Client: The site on my target, a DUF4186 domain-containing protein, mixes oily phenylalanine and methionine side chains with positively charged arginines and lysines. How should a small binder cover the first kind while accommodating the second?

The target sequence is: MMPFQPDVLWRRLQTSPFRARFRLNAKDQTYLDGKGLPLILSHARDFIDRRLAAAHPKNDGKQTPMRGHPVFVAQHATATCCRSCLEKWHGIPQGVALNEQQKEYIVQAIALWLVRRGGAREMSGANIFDPDRGL

The starting minibinder, 63 residues long, is: DLDDLSPEEKERLFNAIMGRYFDQVELIEELAKTGIIPDPAEAERLLDAVDAIMTDVHAWFHQ

This is the structural model for those sequences.
């Protein structure tokens, strides 16, 4: 597993035409705004435990819905949506149950995307992780 | 047959299909916004159908 390096990960994801196109729709943005990031990340931990953590999760490549929760969109945008993507993009091997360090890495990747994309919309276009702001 | 494609060819094909997914979502959302699809439940059913297809395509490429 690679160490969590948010700027390195962000630049890699921006080189993917597919990953870079994900955005929160108005419903998901409203839900994120209303619940707040800490609660949304608690949902993320639960989704990871239930859908991804097993050594051989059911529904190969279908572990994460395409929409219906801000975390699902973030997972597709960060390639944390299935075990195959976790191996290809993050070096987290298939066939072995996720350990707590790997789960925390996945949560951190989700949080990064939600802050950089979700935070920009909440702040009238300002991004909390804007490089010019020093975050 | 995906087995006939190189890894690079598979990736290009997958990215092209996923780009079409976003185009379809944007189209359905525009049709709902302009009233061509006046029933929000119908727009939602169309979005669900596109998502279901894309979930299957994603799984197919990453089995």
């Amino acid at each position: 597993m690679m160490p969590f390096q948010p700027d390195v990960l962000w630049r890699r994801l921006q080189t993917s035409p597919f990953r870079a196109r994900f955005r929160l729709n108005a419903k998901d943005q409203t839900y994120l705004d209303g619940k707040g990031l800490p609660l949304i990340l608690s949902h993320a931990r639960d989704f990871i435990d239930r859908r991804l953590a097993a050594a051989h999760p059911k529904n190969d490549g279908k572990q994460t819905p395409m929409r219906g929760h801000p975390v699902f969109v973030a997972q597709h945008a960060t390639a944390t949506c299935c075990r195959s993507c976790l191996e290809k993009w993050h070096g987290i091997p298939q066939g072995v149950a996720l350990n707590e360090q790997q789960k925390e890495y996945i949560v951190q990747a989700i949080a990064l995307w939600l802050v950089r994309r979700g935070g920009a919309r909440e702040m009238s276009g300002a991004n909390i992780f804007d490089p010019d702001r020093g975050l | 047959d995906l087995d006939d494609l190189s890894p690079e060819e598979k990736e290009r094909l997958f990215n092209a299909i996923m780009g079409r997914y976003f185009d379809q979502v944007e189209l359905i959302e525009e049709l709902a916004k302009t009233g061509i699809i006046p029933d929000p439940a119908e727009a939602e059913r169309l979005l669900d159908a596109v998502d279901a297809i894309m979930t299957d395509v994603h799984a197919w490429f990453h089995q």

Consultant: The structures and outcomes here are all computed predictions, with no experimental test behind them. The binder presents two helices. On the first, Phe14, Met18 and Phe22 gather around target Phe18, while Asp23 and Glu26 pair with target Arg21. The second offers acidic residues to target Arg67 and Lys62. Each design is compared with the parent sequence, meaning the best one so far.

Client: Binder Asn15, in the first helix, only grazes target Phe18. Should asparagine 15 to isoleucine be considered a downgrade?

Consultant: No, it is predicted to be essentially a lateral move. Isoleucine rests against target Pro17 and Phe18, and binder Met18 and Met54 pick up contacts with target Phe22 and Met66, respectively. The added nonpolar contact brings no clear benefit, so the parent sequence stands.

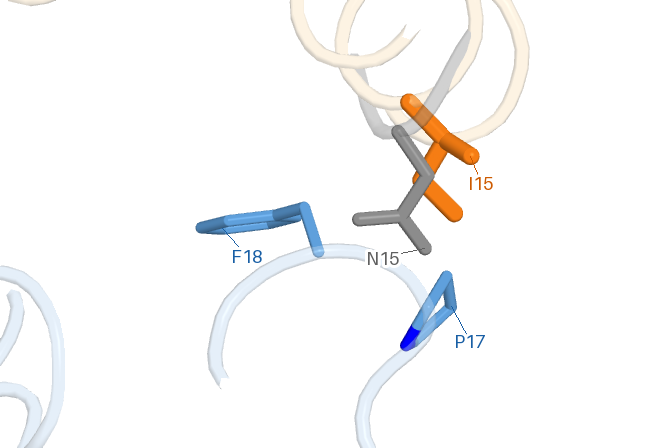
Asparagine 15 to isoleucine beside target Pro17 and Phe18, with the old side chain gray, the new one orange and target residues blue. Only one of the repeated predictions is pictured each time, with dashes for its possible hydrogen bonds; the text counts only contacts that most of the models share.

Client: In the binder's second helix, Ala59 sits against target Gly61 and Lys62. Does alanine 59 to leucine reduce the hold on the target?

Consultant: No, the predicted hold becomes firmer, and this design becomes the parent sequence. Yet leucine only brushes those two residues, and binder His58 loses both its hydrogen bond to the target's Gly61 backbone and its contact with target Cys82. The contacts don't explain the improvement.

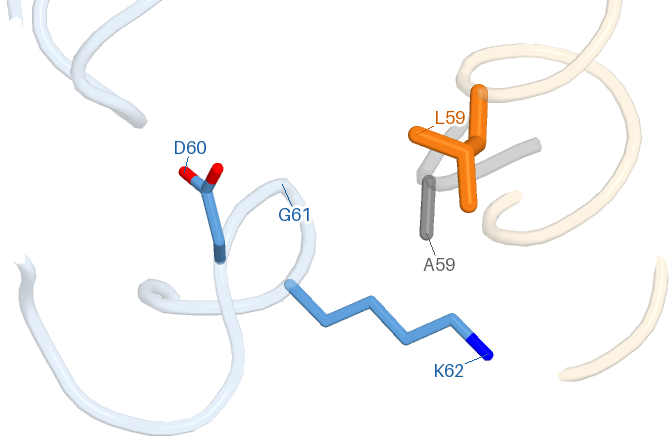
Alanine 59 to leucine, with target Asp60, Gly61 and Lys62.

Client: Binder Gly19, in the first helix, hydrogen bonds through its backbone to target Arg21. Would glycine 19 to alanine be a gain or a loss for binding?

Consultant: A predicted loss, so glycine stays. The hydrogen bond disappears, leaving alanine in marginal contact with the arginine, and binder Thr55 shifts from target Lys62 to Met66. Alanine usually suits a helix better, but its methyl group may keep the arginine from reaching the backbone.

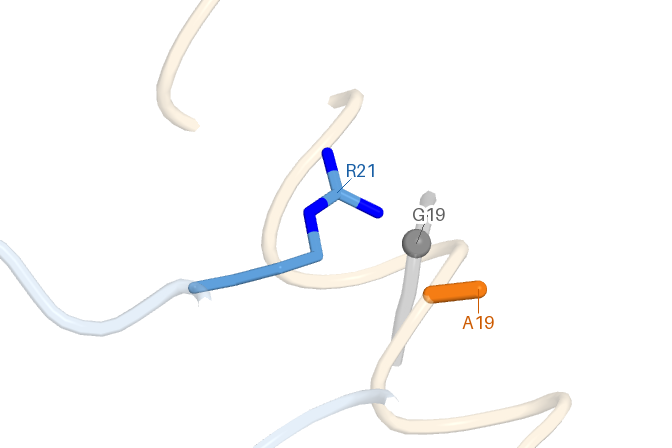
Glycine 19 to alanine, with target Arg21.

Client: Next door, binder Met18 leans on target Phe18. Is methionine 18 to serine a downgrade from the parent sequence?

Consultant: No, it is a large predicted upgrade, and it is carried forward alongside Leu59. Serine still meets target Phe18, and binder His62 gains a contact with target Cys85. Possibly methionine crowds this spot, and a short side chain lets the target's ring settle among the surrounding binder residues.

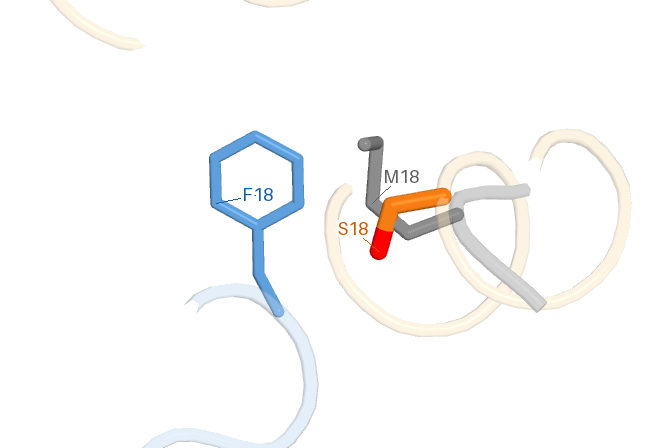
Methionine 18 to serine, with target Phe18.

Client: Asp1, in the loop that begins the binder, has no lasting contact with the target. Does aspartate 1 to serine loosen the hold?

Consultant: No, the modelled hold is essentially unaffected. Serine finds no steady partner either, probably because this end lies away from the interface. The mutation is not kept.

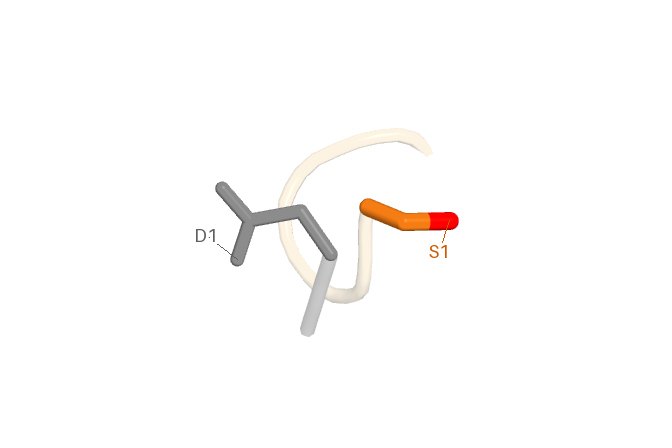
Aspartate 1 to serine, with no target residue near enough to draw.

Client: Binder Asp23, in the first helix, forms a salt bridge with target Arg21. Would reversing the charge, aspartate 23 to lysine, be a gain or a loss?

Consultant: Neither, by prediction, and aspartate stays. Lysine hardly reaches the arginine, binder Gly19 loses its hydrogen bond to it, and binder His62 leaves target Cys85. Meanwhile binder Glu29 pairs with target Arg67, and binder His62 and Gln63 make backbone hydrogen bonds to target Lys88 and Trp89. These gains may offset the losses.

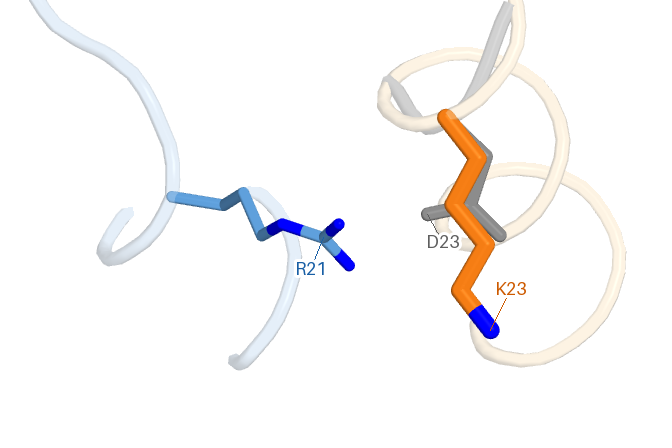
Aspartate 23 to lysine, with target Arg21.

Client: Phe14, in the binder's first helix, lies against target Phe18. Should phenylalanine 14 to valine count as a downgrade?

Consultant: Yes, a large one in the predictions, so the parent sequence keeps phenylalanine. Valine makes no stable contact with the target. It is hydrophobic too, but probably too short to span the distance that the ring covers.

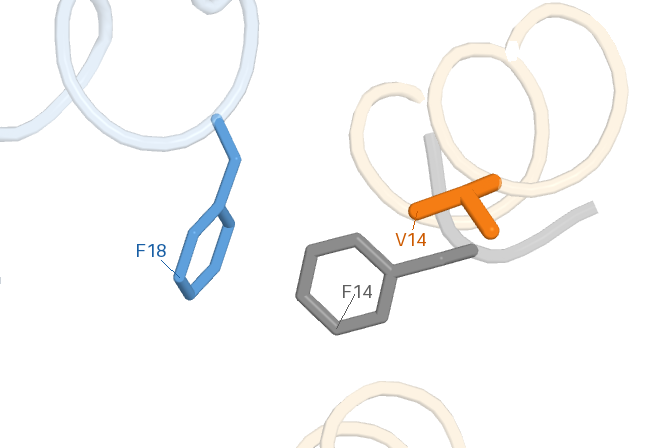
Phenylalanine 14 to valine, with target Phe18.

Client: Binder Met54 reaches that same target Phe18 from the second helix. Does methionine 54 to alanine reduce the hold?

Consultant: Yes, the computed hold is reduced, and methionine stays. Alanine loses the ring and only skims target Met66, while binder His62 comes off target Cys85. Trimming the long side chain likely leaves a gap in the nonpolar packing around target Phe18.

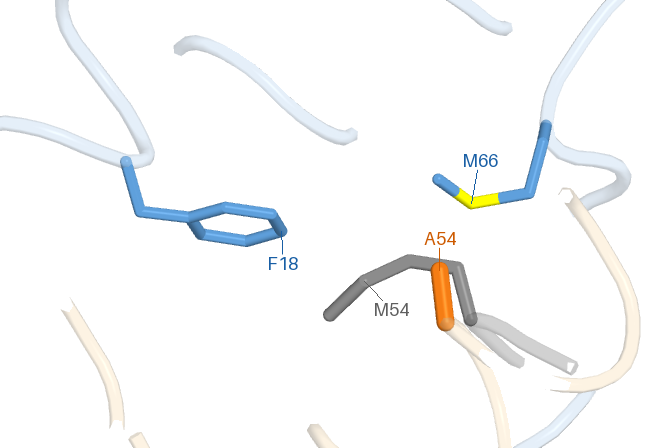
Methionine 54 to alanine, with target Phe18 and Met66.

Client: Its neighbor, binder Thr55, rests on target Lys62. Is threonine 55 to isoleucine a gain or a loss for binding?

Consultant: Neither one is predicted. Isoleucine keeps that contact and adds target Met66, and binder His62 now touches target Lys88. Both side chains branch near the backbone, so they may fill this space about equally well. The parent sequence is unchanged.

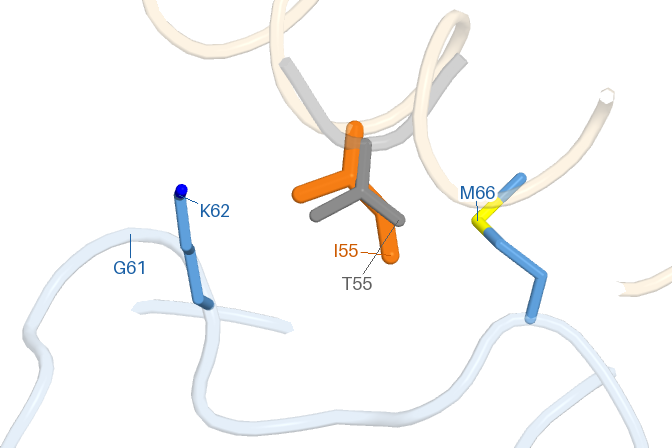
Threonine 55 to isoleucine, with target Gly61, Lys62 and Met66.

Client: Binder Asp56, also in the second helix, makes a salt bridge with target Lys62. Is aspartate 56 to glutamine a step down?

Consultant: No, the predictions make it a step sideways, and it is not adopted. Glutamine keeps only a faint contact with the lysine, and binder His62 loses target Cys85. The bridge may be worth little because water competes for both charges.

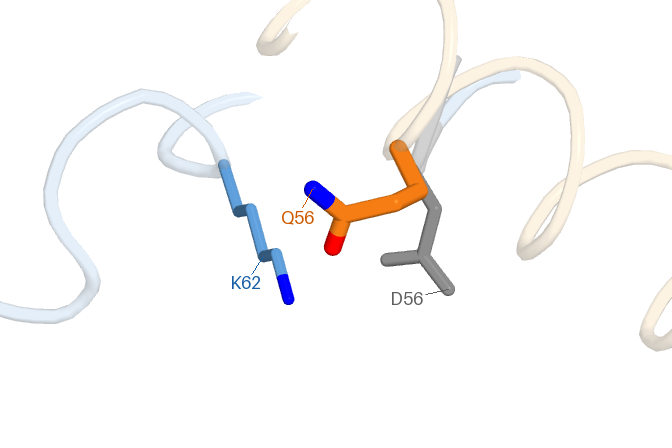
Aspartate 56 to glutamine, with target Lys62.

Client: The parent sequence has Ser18 in its first helix, against target Phe18. Does serine 18 to lysine weaken the hold?

Consultant: Yes, the predicted hold is greatly reduced, so serine remains. Lysine still touches the ring, but binder Phe14 loses it, binder Asn15 loses target Pro17, and binder His58 gives up a hydrogen bond to target Arg19 while gaining contact with target Cys82. Both lysine and methionine fare far worse than serine, which suggests that length is the problem. A charge beside the ring may add to it.

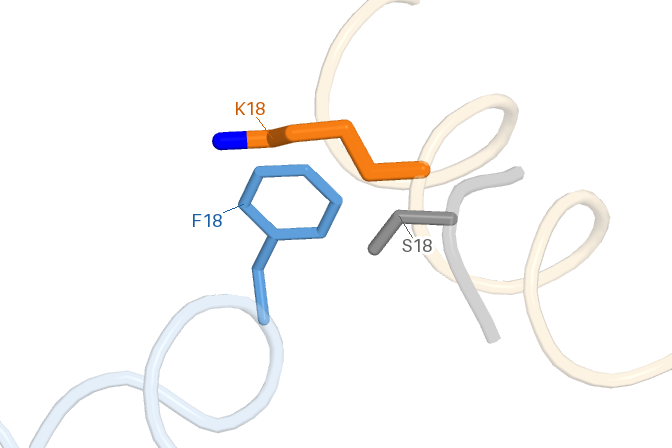
Serine 18 to lysine, with target Phe18.

Client: Returning to binder Asp56 and its bridge to target Lys62, would aspartate 56 to leucine be a gain or a loss?

Consultant: Neither, as modelled, and aspartate is retained. Leucine scarcely meets the lysine. With polar glutamine and nonpolar leucine both tolerated, this position appears to depend little on its charge.

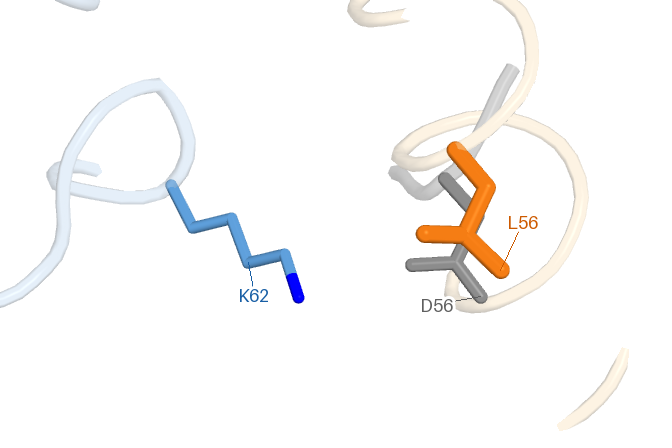
Aspartate 56 to leucine, with target Lys62.

Client: Where binder Phe14 meets target Phe18, should phenylalanine 14 to isoleucine be considered a downgrade?

Consultant: Yes, a large predicted downgrade, and it is dropped. Isoleucine has no persistent target contact, and a new hydrogen bond from binder Glu29 to target Asn25 does not make up for the change. Taken with valine, this suggests that the position needs the reach or flat face of an aromatic ring.

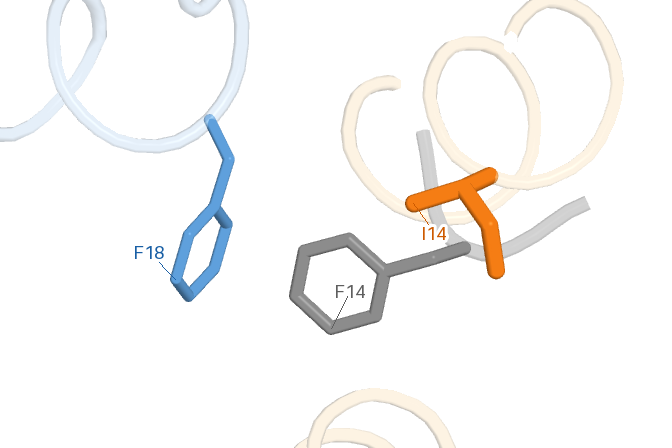
Phenylalanine 14 to isoleucine, with target Phe18.

Client: Binder Asp23 still pairs with target Arg21. Does aspartate 23 to methionine reduce how well the binder holds on?

Consultant: No, the expected hold is about the same, and the parent sequence stands. Methionine just grazes the arginine. As with lysine here, binder Gly19 loses its hydrogen bond and binder His62 leaves target Cys85, while binder His62 and Gln63 gain backbone hydrogen bonds to target Lys88 and Trp89. This acid seems replaceable.

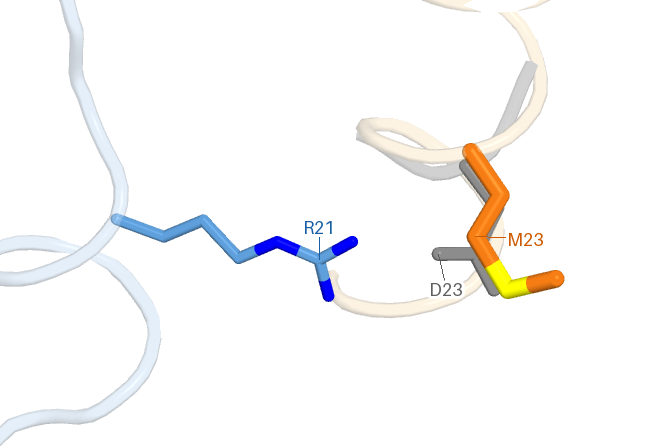
Aspartate 23 to methionine, with target Arg21.

Client: In the second helix, binder Asp51 lies against target Met66 and Arg67 and forms a salt bridge with the latter. Is aspartate 51 to methionine a gain or a loss?

Consultant: Neither one in the predictions, so aspartate stays. Methionine touches both residues without the bridge. Binder Tyr21 loses target Met66 and binder His62 loses target Cys85, while the same backbone bonds to target Lys88 and Trp89 appear. Nonpolar packing along the arginine may stand in for the charge pair.

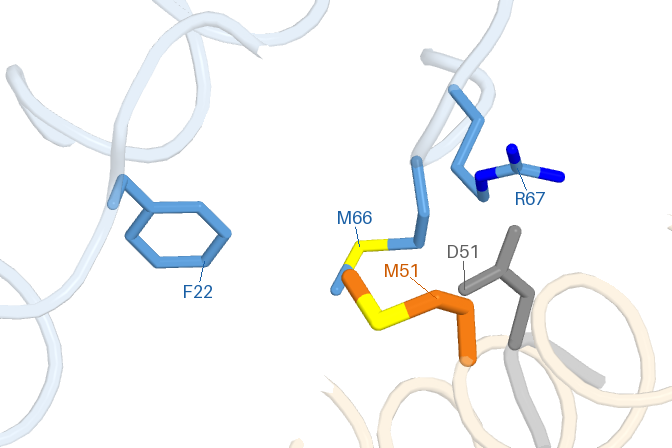
Aspartate 51 to methionine, with target Phe22, Met66 and Arg67.

Client: Binder Glu26, in the first helix, is the other acid paired with target Arg21. Is glutamate 26 to lysine a downgrade?

Consultant: No, it is computed to be a lateral move, and it is not kept. Lysine has no steady target partner and may simply turn toward water. Again binder His62 leaves target Cys85, and the backbone bonds to target Lys88 and Trp89 form, perhaps compensating.

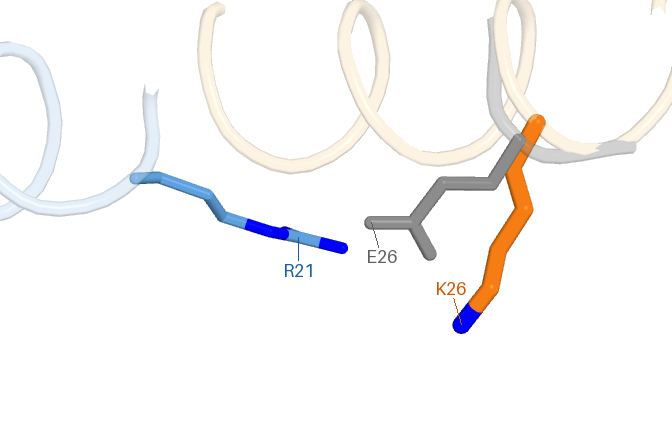
Glutamate 26 to lysine, with target Arg21.

Client: Which design is best overall?

Consultant: The one combining alanine 59 to leucine with methionine 18 to serine. It is predicted to be far better than the start, with a confidently modelled interface.

Its sequence is: DLDDLSPEEKERLFNAISGRYFDQVELIEELAKTGIIPDPAEAERLLDAVDAIMTDVHLWFHQ

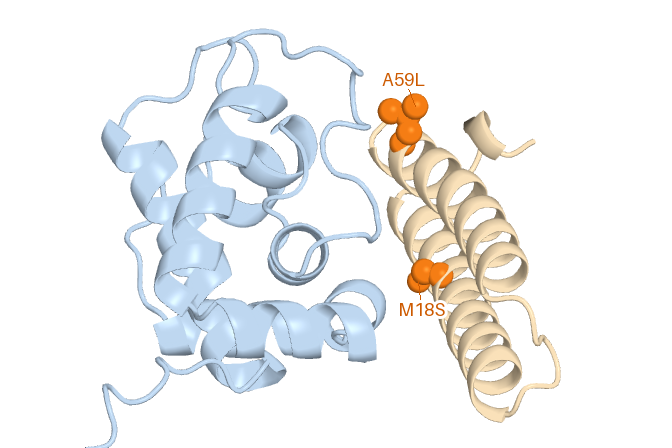
The whole complex, with the target pale blue, the binder pale orange and the changed side chains, Ser18 and Leu59, as orange spheres.

Client: What does this target want from a binder?

Consultant: The predictions favor a close fit around target Phe18: an aromatic ring at binder position 14, a long nonpolar side chain at 54, and a small residue such as serine at 18. They also favor glycine over alanine at binder position 19, and leucine over alanine at 59, the latter for unclear reasons. Binder Phe22 and His58 touch target Phe18 too, though no mutation tests them.

The salt bridges appear more negotiable. Binder Asp23, Glu26, Asp51 and Asp56 can each be replaced with little predicted change, which does not show that all could go together. Isoleucine at binder position 15 or 55 adds contact without clear benefit. What the predictions advise against in the binder is a smaller branched residue at 14, a long side chain at 18, added bulk at 19, or cutting 54 back to alanine.